Researcher: The target is Endonuclease III, with this sequence: MTAKGTYTLLLTLREPTTITFGAAGERDLAAGGYAYTGSAFGTGGFARIDRHRKLASGGQDVRHWHVDYLLGHPETALTDVLKTVGEDVECPVARTIATEATPIDGIGASDCDCDTHLAYAPDVEDLRQIVERAHESAQAGD

The starting minibinder is: MAKKSSSRLTKREAEIAINALRKAAKKYGKKEEKYSLKEIRAAANYMYRLMRKEGLSKRKARVFSLPLEYALRRKLSVKRAVAYLIKYIEKEVR

The two are predicted to dock like this:
């Protein structure tokens, strides 16, 4: 039984590198923290996060989504996942993160008005706090 | 599988980046507290162009101007932004 909702992956990139995000093209990425926001309202719900963890650990070679190219890079590590259960707030969360962190344009936003769902900060712990606030502000009230 | 990792900075390249950061802070940072998105991009682009002029590769100049954009989006004071970014740059020296 798998819950559904919105999530943000927190990643570290250990060294600067250039990543090709499939058809979205190249991005020159600085070392530091990255936040990727996605939704999990499909059949498996948050179980898709297990796929993200598997890809980050080197357990899968297939790339389907933009974030897969970053997750699968040898210099990345998945450090945390933050969730909002039951709410489809992907774009509001991504927008809020982009106001405080540095957006990496054009990643993961093919079906919405957002510029991007990927954002950068030099220190992943600073980014964690930004992401926490973004999820808190997007919730419909508890 | 294994990709050629991006290079870290040499000591000379770090000096170039730090000098560019200080010049960008002097040119853009005295307005305190509020930066529009256009001003943030202009400061980062100014730092980028300075690093390129001094010989850093396009890739290095791009990736080492991103932390300045972050600091300005976070509304750090000029002094804190410079200190934060120097610490960041120095961690990237080989």
């Amino acid at each position: 039984m798998t819950a559904k909702g919105t999530y943000t992956l927190l990643l570290t990139l250990r060294e600067p590198t250039t990543i090709t995000f499939g058809a979205a093209g190249e991005r020159d990425l600085a070392a530091g923290g990255y936040a990727y926001t996605g939704s999990a309202f499909g059949t498996g719900g948050f179980a898709r996060i297990d796929r993200h963890r598997k890809l980050a650990s080197g357990g899968q070679d297939v790339r389907h989504w933009h974030v897969d190219y970053l997750l699968g890079h040898p210099e990345t590590a998945l450090t945390d996942v933050l969730k909002t259960v039951g709410e489809d707030v992907e774009c509001p969360v991504a927008r809020t993160i982009a106001t405080e962190a540095t957006p990496i344009d054009g990643i993961g936003a093919s079906d919405c008005d957002c510029d991007t769902h990927l954002a950068y900060a030099p220190d992943v712990e600073d980014l964690r706090q930004i992401v926490e606030r973004a999820h808190e502000s997007a919730q419909a009230g508890d | 599988m294994a990709k050629k990792s991006s290079s870290r900075l040499t000591k000379r390249e770090a000096e170039i980046a730090i000098n560019a950061l200080r010049k960008a802070a002097k040119k853009y940072g005295k307005k305190e507290e509020k930066y529009s998105l256009k001003e943030i991009r202009a400061a980062a682009n100014y730092m980028y162009r300075l690093m390129r002029k001094e010989g850093l590769s396009k890739r290095k100049a791009r990736v080492f101007s991103l932390p300045l954009e972050y600091a300005l989006r976070r509304k750090l004071s000029v002094k804190r932004a410079v200190a934060y970014l120097i610490k960041y740059i120095e961690k990237e020296v080989r």

All structures and binding effects here are computed predictions, not experimental measurements.

Tyr70, in the binder's third helix, rests against the target's Ala101, Ala121 and Pro122, and makes a backbone hydrogen bond to Thr102. Is Y70R predicted to be neutral for binding?

Modeller: No, it's detrimental, and no reliable pose emerges. That patch is nonpolar, so it probably suits a ring better than a flexible, charged side chain. The starting design remains the baseline.

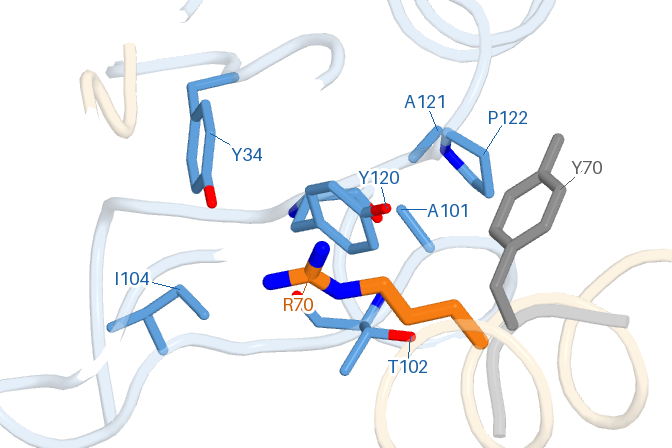
Y70R overlaid on the earlier pose near target Ala101, Ala121 and Pro122, with the old side chain gray, the new one orange and target residues blue. The close-ups each come from a single predicted structure, whose polar contacts are dashed; a bond that most other predictions lack is treated as absent in the text.

Researcher: Next door, binder Glu69 leans on target Thr102. Is predicted binding lost with E69K?

Modeller: No, it's preserved. Lysine leans on Thr102 too, suggesting that charge matters little there. We keep the baseline.

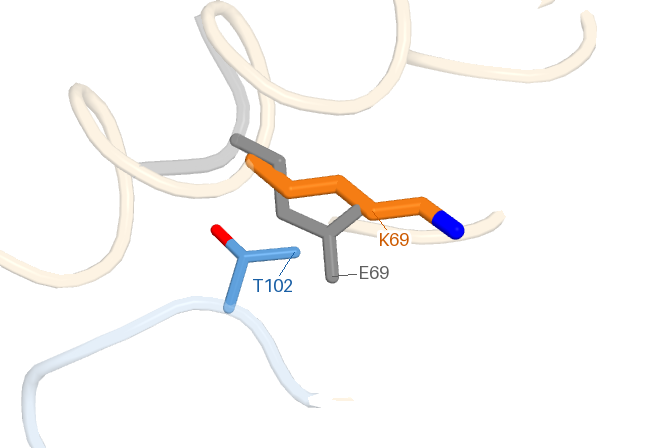
E69K beside target Thr102.

Researcher: Val63, also in the third helix, sits against target Pro16, Asp28, Leu29 and Ala30. Is the V63S variant a stronger predicted binder than the baseline?

Modeller: Yes, stronger, and it becomes the baseline. Serine touches only Pro16, while binder Arg41 gains a salt bridge to target Asp105 and binder Arg59 loses its hydrogen bond to Pro16's backbone. The smaller side chain may let the helix settle differently.

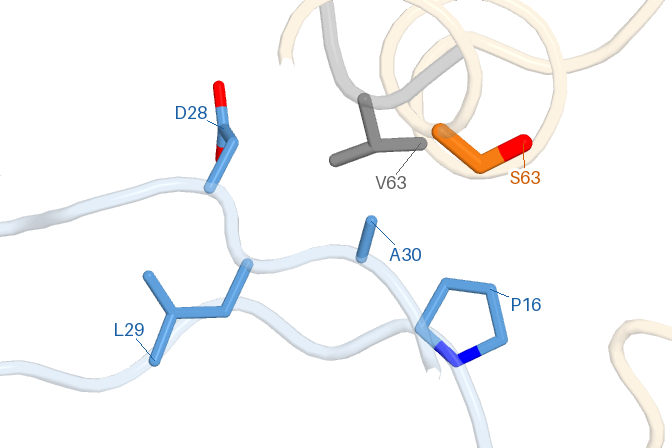
V63S with target Pro16, Asp28, Leu29 and Ala30.

Researcher: Binder Glu33, in a loop, has no steady target contact, and Glu92, in the fourth helix, grazes target Ala31. With E33S and E92Q, does the modelled hold change?

Modeller: Yes, it holds on better, and both replacements carry forward. Their contacts are unchanged, but binder Lys91 gains a salt bridge to target Asp123 while Arg41 loses its own. Removing negative charge may help against an acidic target, though neither replacement can be credited alone.

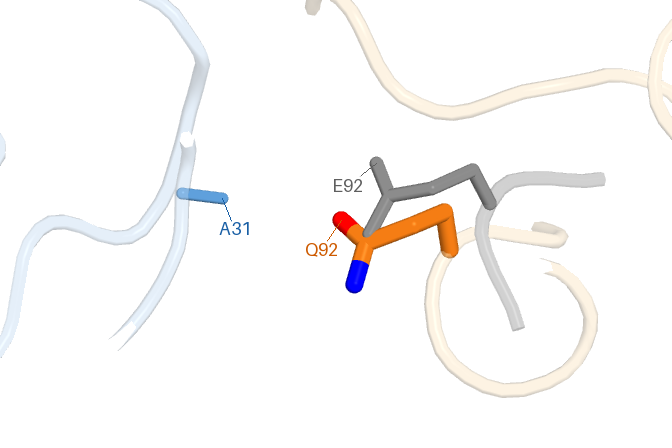
E92Q near target Ala31.

Researcher: Binder Arg59, in the third helix, lies against target Pro16. In the fourth, Val82 makes no steady contact, while Tyr88 touches target Pro122 and hydrogen-bonds to Tyr120 and Ala31's backbone. Are R59I, V82I and Y88F together predicted to be neutral?

Modeller: No, they're beneficial, and all join the baseline. Ile59 covers target Pro16 and Thr17, and Ile82 stays off the target. Phe88 gives up the hydrogen bonds but keeps Pro122. Nonpolar packing at 59 could be helping, but this candidate can't separate the replacements.

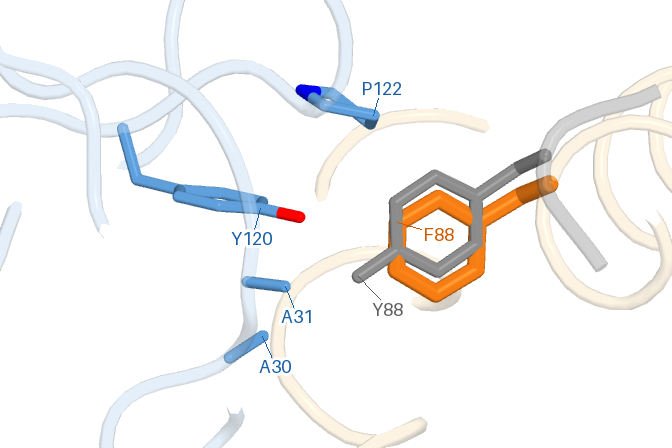
Y88F among target Ala30, Ala31, Tyr120 and Pro122.

Researcher: So binder Ile59 now meets target Pro16 and Thr17, and Phe88 meets Pro122. Is predicted binding lost with the reversals I59R and F88Y?

Modeller: Yes, it declines, so the baseline stands. Tyr88 recovers the hydrogen bond to Ala31's backbone, but Arg59 only brushes Pro16. Apparently that bond doesn't make up for the lost packing.

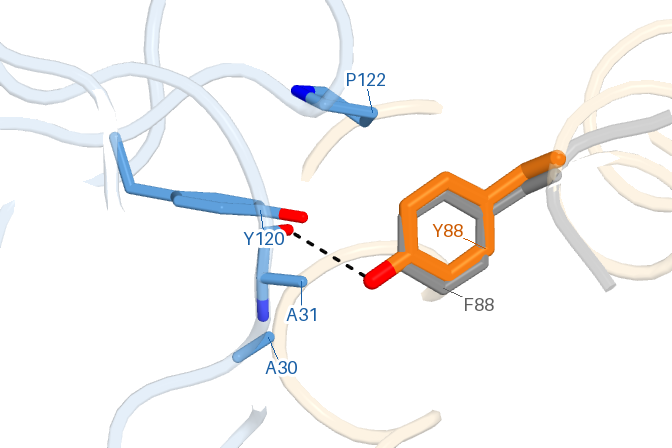
F88Y with target Ala30, Ala31, Tyr120 and Pro122.

Researcher: Leu37, in the binder's second helix, has no steady target contact. Is L37D, combined with I59R at the target's Pro16 and Thr17, expected to bind more strongly?

Modeller: No, more weakly, and we drop both. Asp37 stays off the target, and Arg59 trades packing for a hydrogen bond to Pro16's backbone. Binder Tyr84 gains a hydrogen bond to target Asp126, while Arg73 loses one to Ala98. Either replacement could be responsible.

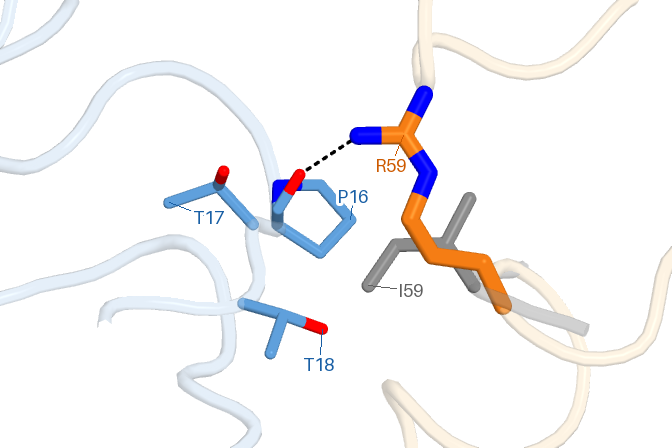
I59R beside target Pro16, Thr17 and Thr18.

Researcher: Pro67, in the binder's third helix, contacts target Ala30 and Tyr120, and Tyr70 covers Ala101, Ala121 and Pro122. If we swap in P67R and Y70F, does the predicted hold differ?

Modeller: Not really, so the baseline stays. Arg67 reaches target Pro122, and Phe70 keeps tyrosine's contacts, suggesting the hydroxyl is dispensable. Elsewhere, binder Arg41 gains a salt bridge to target Asp105 as Arg62 loses one to Asp28.

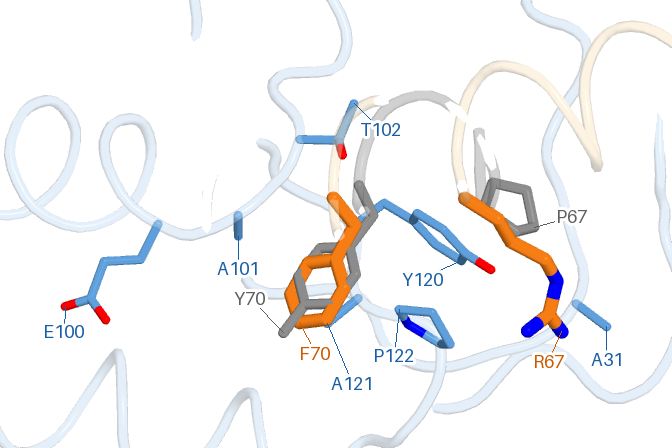
Y70F and P67R near target Ala101, Tyr120, Ala121 and Pro122.

Researcher: Is I59R alone, replacing the isoleucine against target Pro16 and Thr17, neutral in the predictions?

Modeller: No, it's detrimental, and Ile59 stays. Arginine keeps Pro16 but loses Thr17. A compact, branched side chain seems to fit better here, and this replacement could account for the earlier declines that included it.

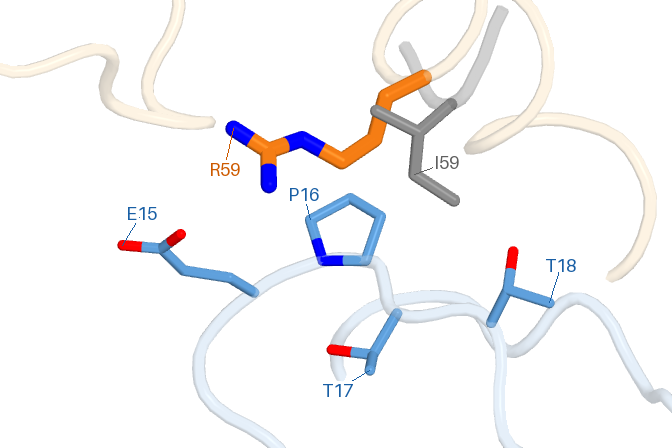
I59R with target Glu15, Pro16, Thr17 and Thr18.

Researcher: Binder Tyr70 and Phe88 both touch target Pro122, and Ile59 touches Pro16 and Thr17. Is predicted binding lost with I59R, Y70W and F88V?

Modeller: Yes, it falls sharply, leaving no trustworthy pose and the same baseline. The drop exceeds that of I59R alone. Tryptophan may be too bulky or valine too small, but we can't tell which.

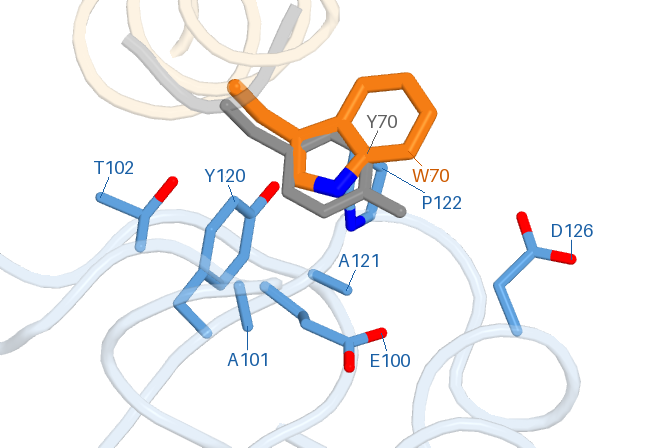
Y70W near target Ala101, Ala121 and Pro122.

Researcher: The binder's terminal Met1 has no steady contact, and Glu69 touches target Thr102. Arg74, in the third helix, forms a salt bridge and a hydrogen bond with target Glu100, close to the like-charged Arg133. Do M1S, E69I and R74K make a stronger predicted binder?

Modeller: No, a weaker one, which we set aside. Ser1 stays clear and Ile69 still touches Thr102, but Lys74 merely grazes target Glu100 and Ile130. The likeliest cause is losing arginine's reach and bonds to Glu100, although that replacement isn't isolated.

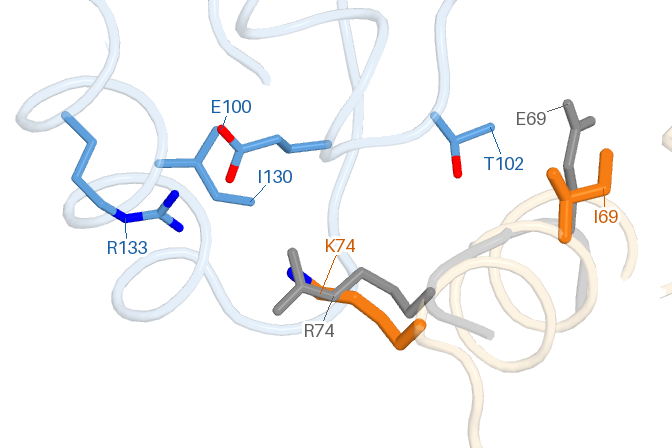
R74K and E69I with target Glu100, Thr102, Ile130 and Arg133.

Researcher: Take M1P at that free terminus, with F88L replacing the ring against target Pro122. Does the modelled hold change?

Modeller: Yes, it loses hold badly, despite binder Arg41 bridging to target Asp105. Neither new residue contacts the target steadily. Leucine probably can't stand in for the flat ring, though Pro1 may contribute. The baseline is unchanged.

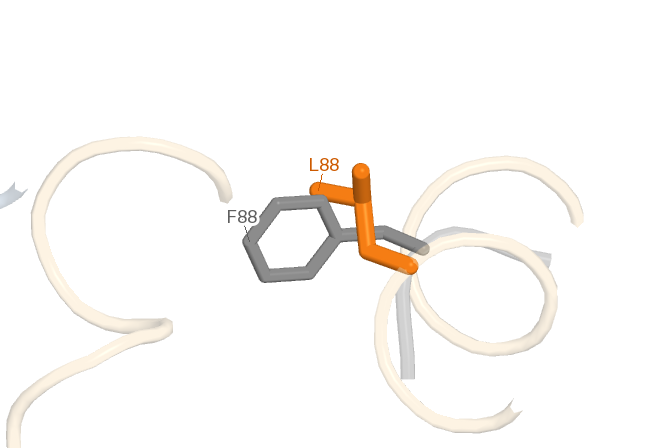
F88L with the old binder overlaid on the new pose and no target residue near enough to draw.

Researcher: Are Y70L and F88V, replacing the binder's rings on the target's Ala101, Ala121 and Pro122 patch, predicted to be neutral?

Modeller: No, they're highly detrimental, and neither is kept. Leu70 retains tyrosine's partners and Val88 still meets Pro122, but binder Arg74 loses its salt bridge to target Glu100. Smaller aliphatic side chains may touch the same residues without filling the space as well.

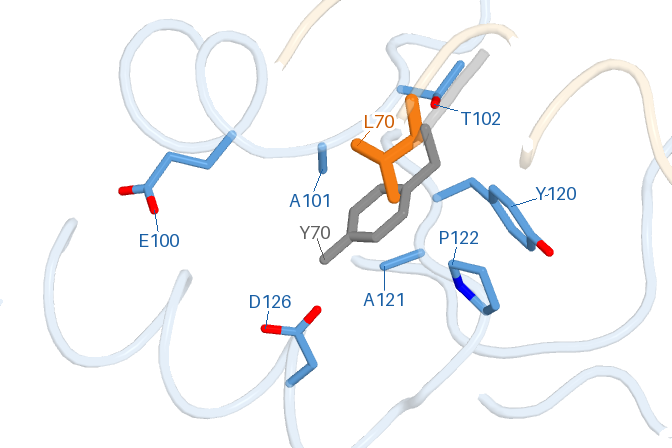
Y70L near target Ala101, Thr102, Ala121 and Pro122.

Researcher: Is predicted binding lost with I59R, at target Pro16 and Thr17, plus F88I, at Pro122?

Modeller: Yes, it declines steeply, so we keep the baseline. Arg59 touches only Pro16, and Ile88 still reaches Pro122. Since I59R alone costs less, this points to a need for an aromatic ring at 88.

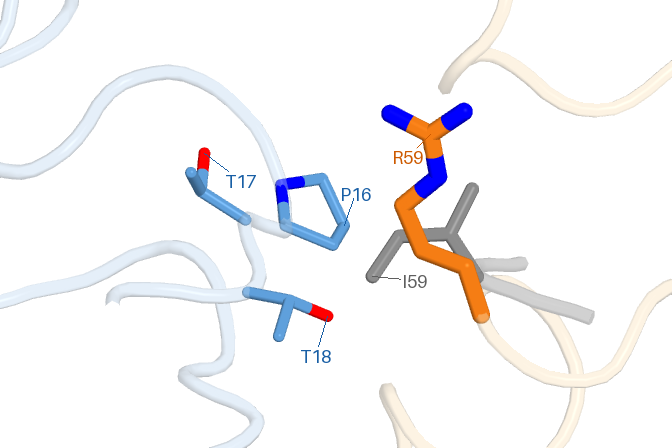
I59R against target Pro16, Thr17 and Thr18.

Researcher: Met47, in the binder's second helix, makes no steady target contact, while Phe88 rests on target Pro122. Is the variant with M47Y and F88Y a stronger predicted binder?

Modeller: Yes, stronger, and it's the new baseline. Tyr47 stays off the target, and Tyr88 only skims Ala31 and Tyr120. Binder Arg41 now bonds to target Asp105 and Pro103's backbone, and Ile59 extends to Asp28, though Arg62 loses its salt bridge there. The new residues' own contacts don't explain the gain, which may reflect a shifted fit.

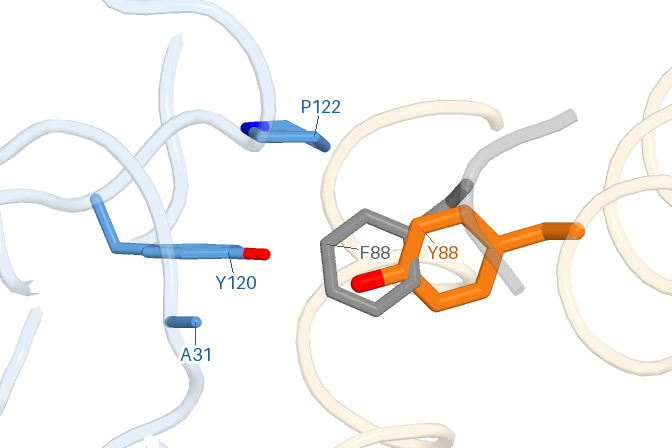
F88Y near target Ala31, Tyr120 and Pro122.

Researcher: Phe64, in the binder's third helix, has no steady target contact. With F64Y swapped in, is the hold expected to differ?

Modeller: Not really, and the baseline stands. Tyr64 makes no steady contact either, so its hydroxyl seems to add nothing.

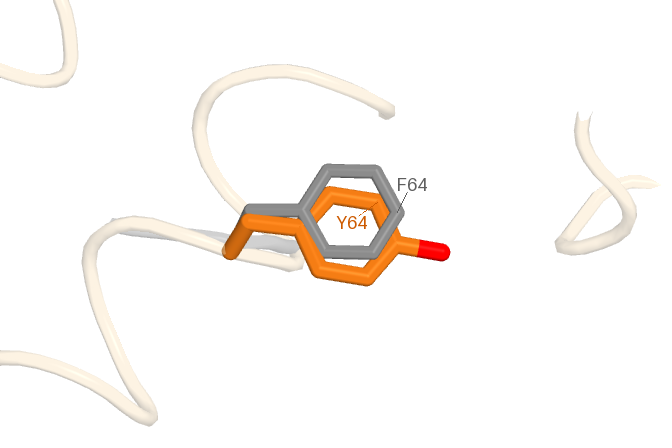
F64Y, with no target residue close enough to show.

Researcher: Binder Ile59 now contacts target Pro16, Thr17 and Asp28, and Ser63 brushes Pro16 and Ala30. Lys75, in a binder loop, lacks steady contacts. Are I59R, S63V and K75R together predicted to be neutral?

Modeller: Yes, neutral, so they aren't adopted. Arg59 forms a salt bridge with target Asp28, Val63 meets Asp28, Leu29 and Ala30, and Arg75 stays free. Binder Arg8 and Arg62 gain salt bridges to target Glu15 and Asp28. These new pairings may offset arginine's earlier cost at 59.

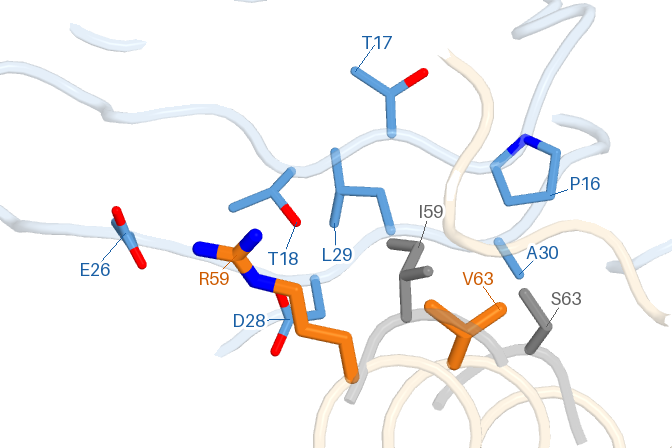
I59R and S63V with target Pro16, Asp28, Leu29 and Ala30.

Researcher: Is predicted binding lost if S63V, at the serine brushing target Pro16 and Ala30, is paired with F64Y at its noncontacting neighbour?

Modeller: Yes, it drops heavily, and the baseline stays. Val63 presses on Pro16, Asp28, Leu29 and Ala30, and Tyr64 grazes Pro16. The Arg8 and Arg62 salt bridges appear again, but binder Arg41 loses target Pro103 and Asp105, and Ile59 loses Pro16. F64Y alone is neutral, so valine probably disturbs the fit in this setting, though the previous candidate tolerates it.

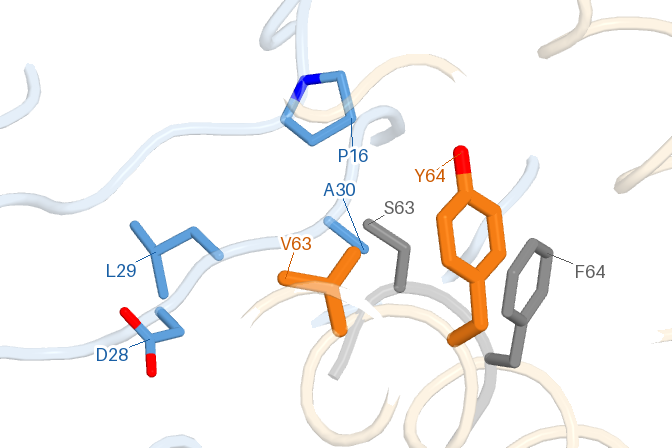
S63V and F64Y beside target Pro16, Asp28, Leu29 and Ala30.

Researcher: Which design comes out best?

Modeller: The current baseline, carrying E33S, M47Y, R59I, V63S, V82I and E92Q, with Tyr88 restored. It's predicted to bind far better than the start, with a confidently modelled interface.

Its sequence is: MAKKSSSRLTKREAEIAINALRKAAKKYGKKESKYSLKEIRAAANYYYRLMRKEGLSKIKARSFSLPLEYALRRKLSVKRAIAYLIKYIEKQVR

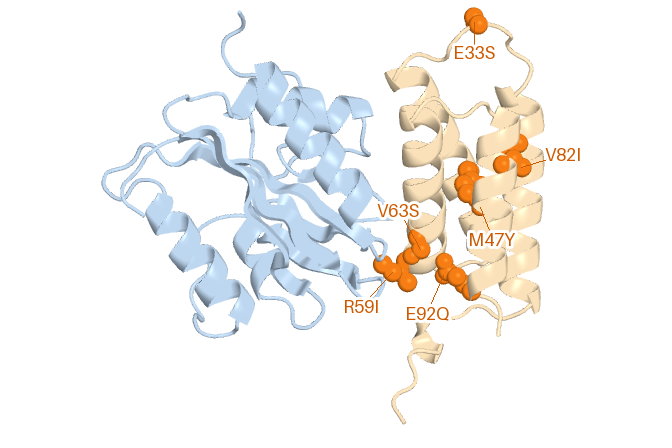
The final complex, with the target pale blue, the binder pale orange and side chains that differ from the start as orange spheres.

Researcher: What does this target want from a binder?

Modeller: The predictions favor an interface carried by the binder's third helix. They favor tyrosine or phenylalanine at 70 over the target's Ala101, Ala121 and Pro122, isoleucine at 59 against Pro16 and Thr17, and a small serine at 63. Binder Leu66 and Pro67 add packing against target Tyr120. Around that core, binder Arg74 pairs with target Glu100, Arg41 pairs with Asp105, and Arg73 bonds to Ala98's backbone. Position 88 appears to need phenylalanine or tyrosine even when its direct contact is light, whereas 69 accepts either charge.

The predictions argue against arginine at 70 and, from combined replacements, against aliphatic residues at 88 and lysine at 74. Arginine at 59 and valine at 63 generally fare poorly, breaking even only together alongside K75R. Extra contacts alone don't ensure better predicted binding.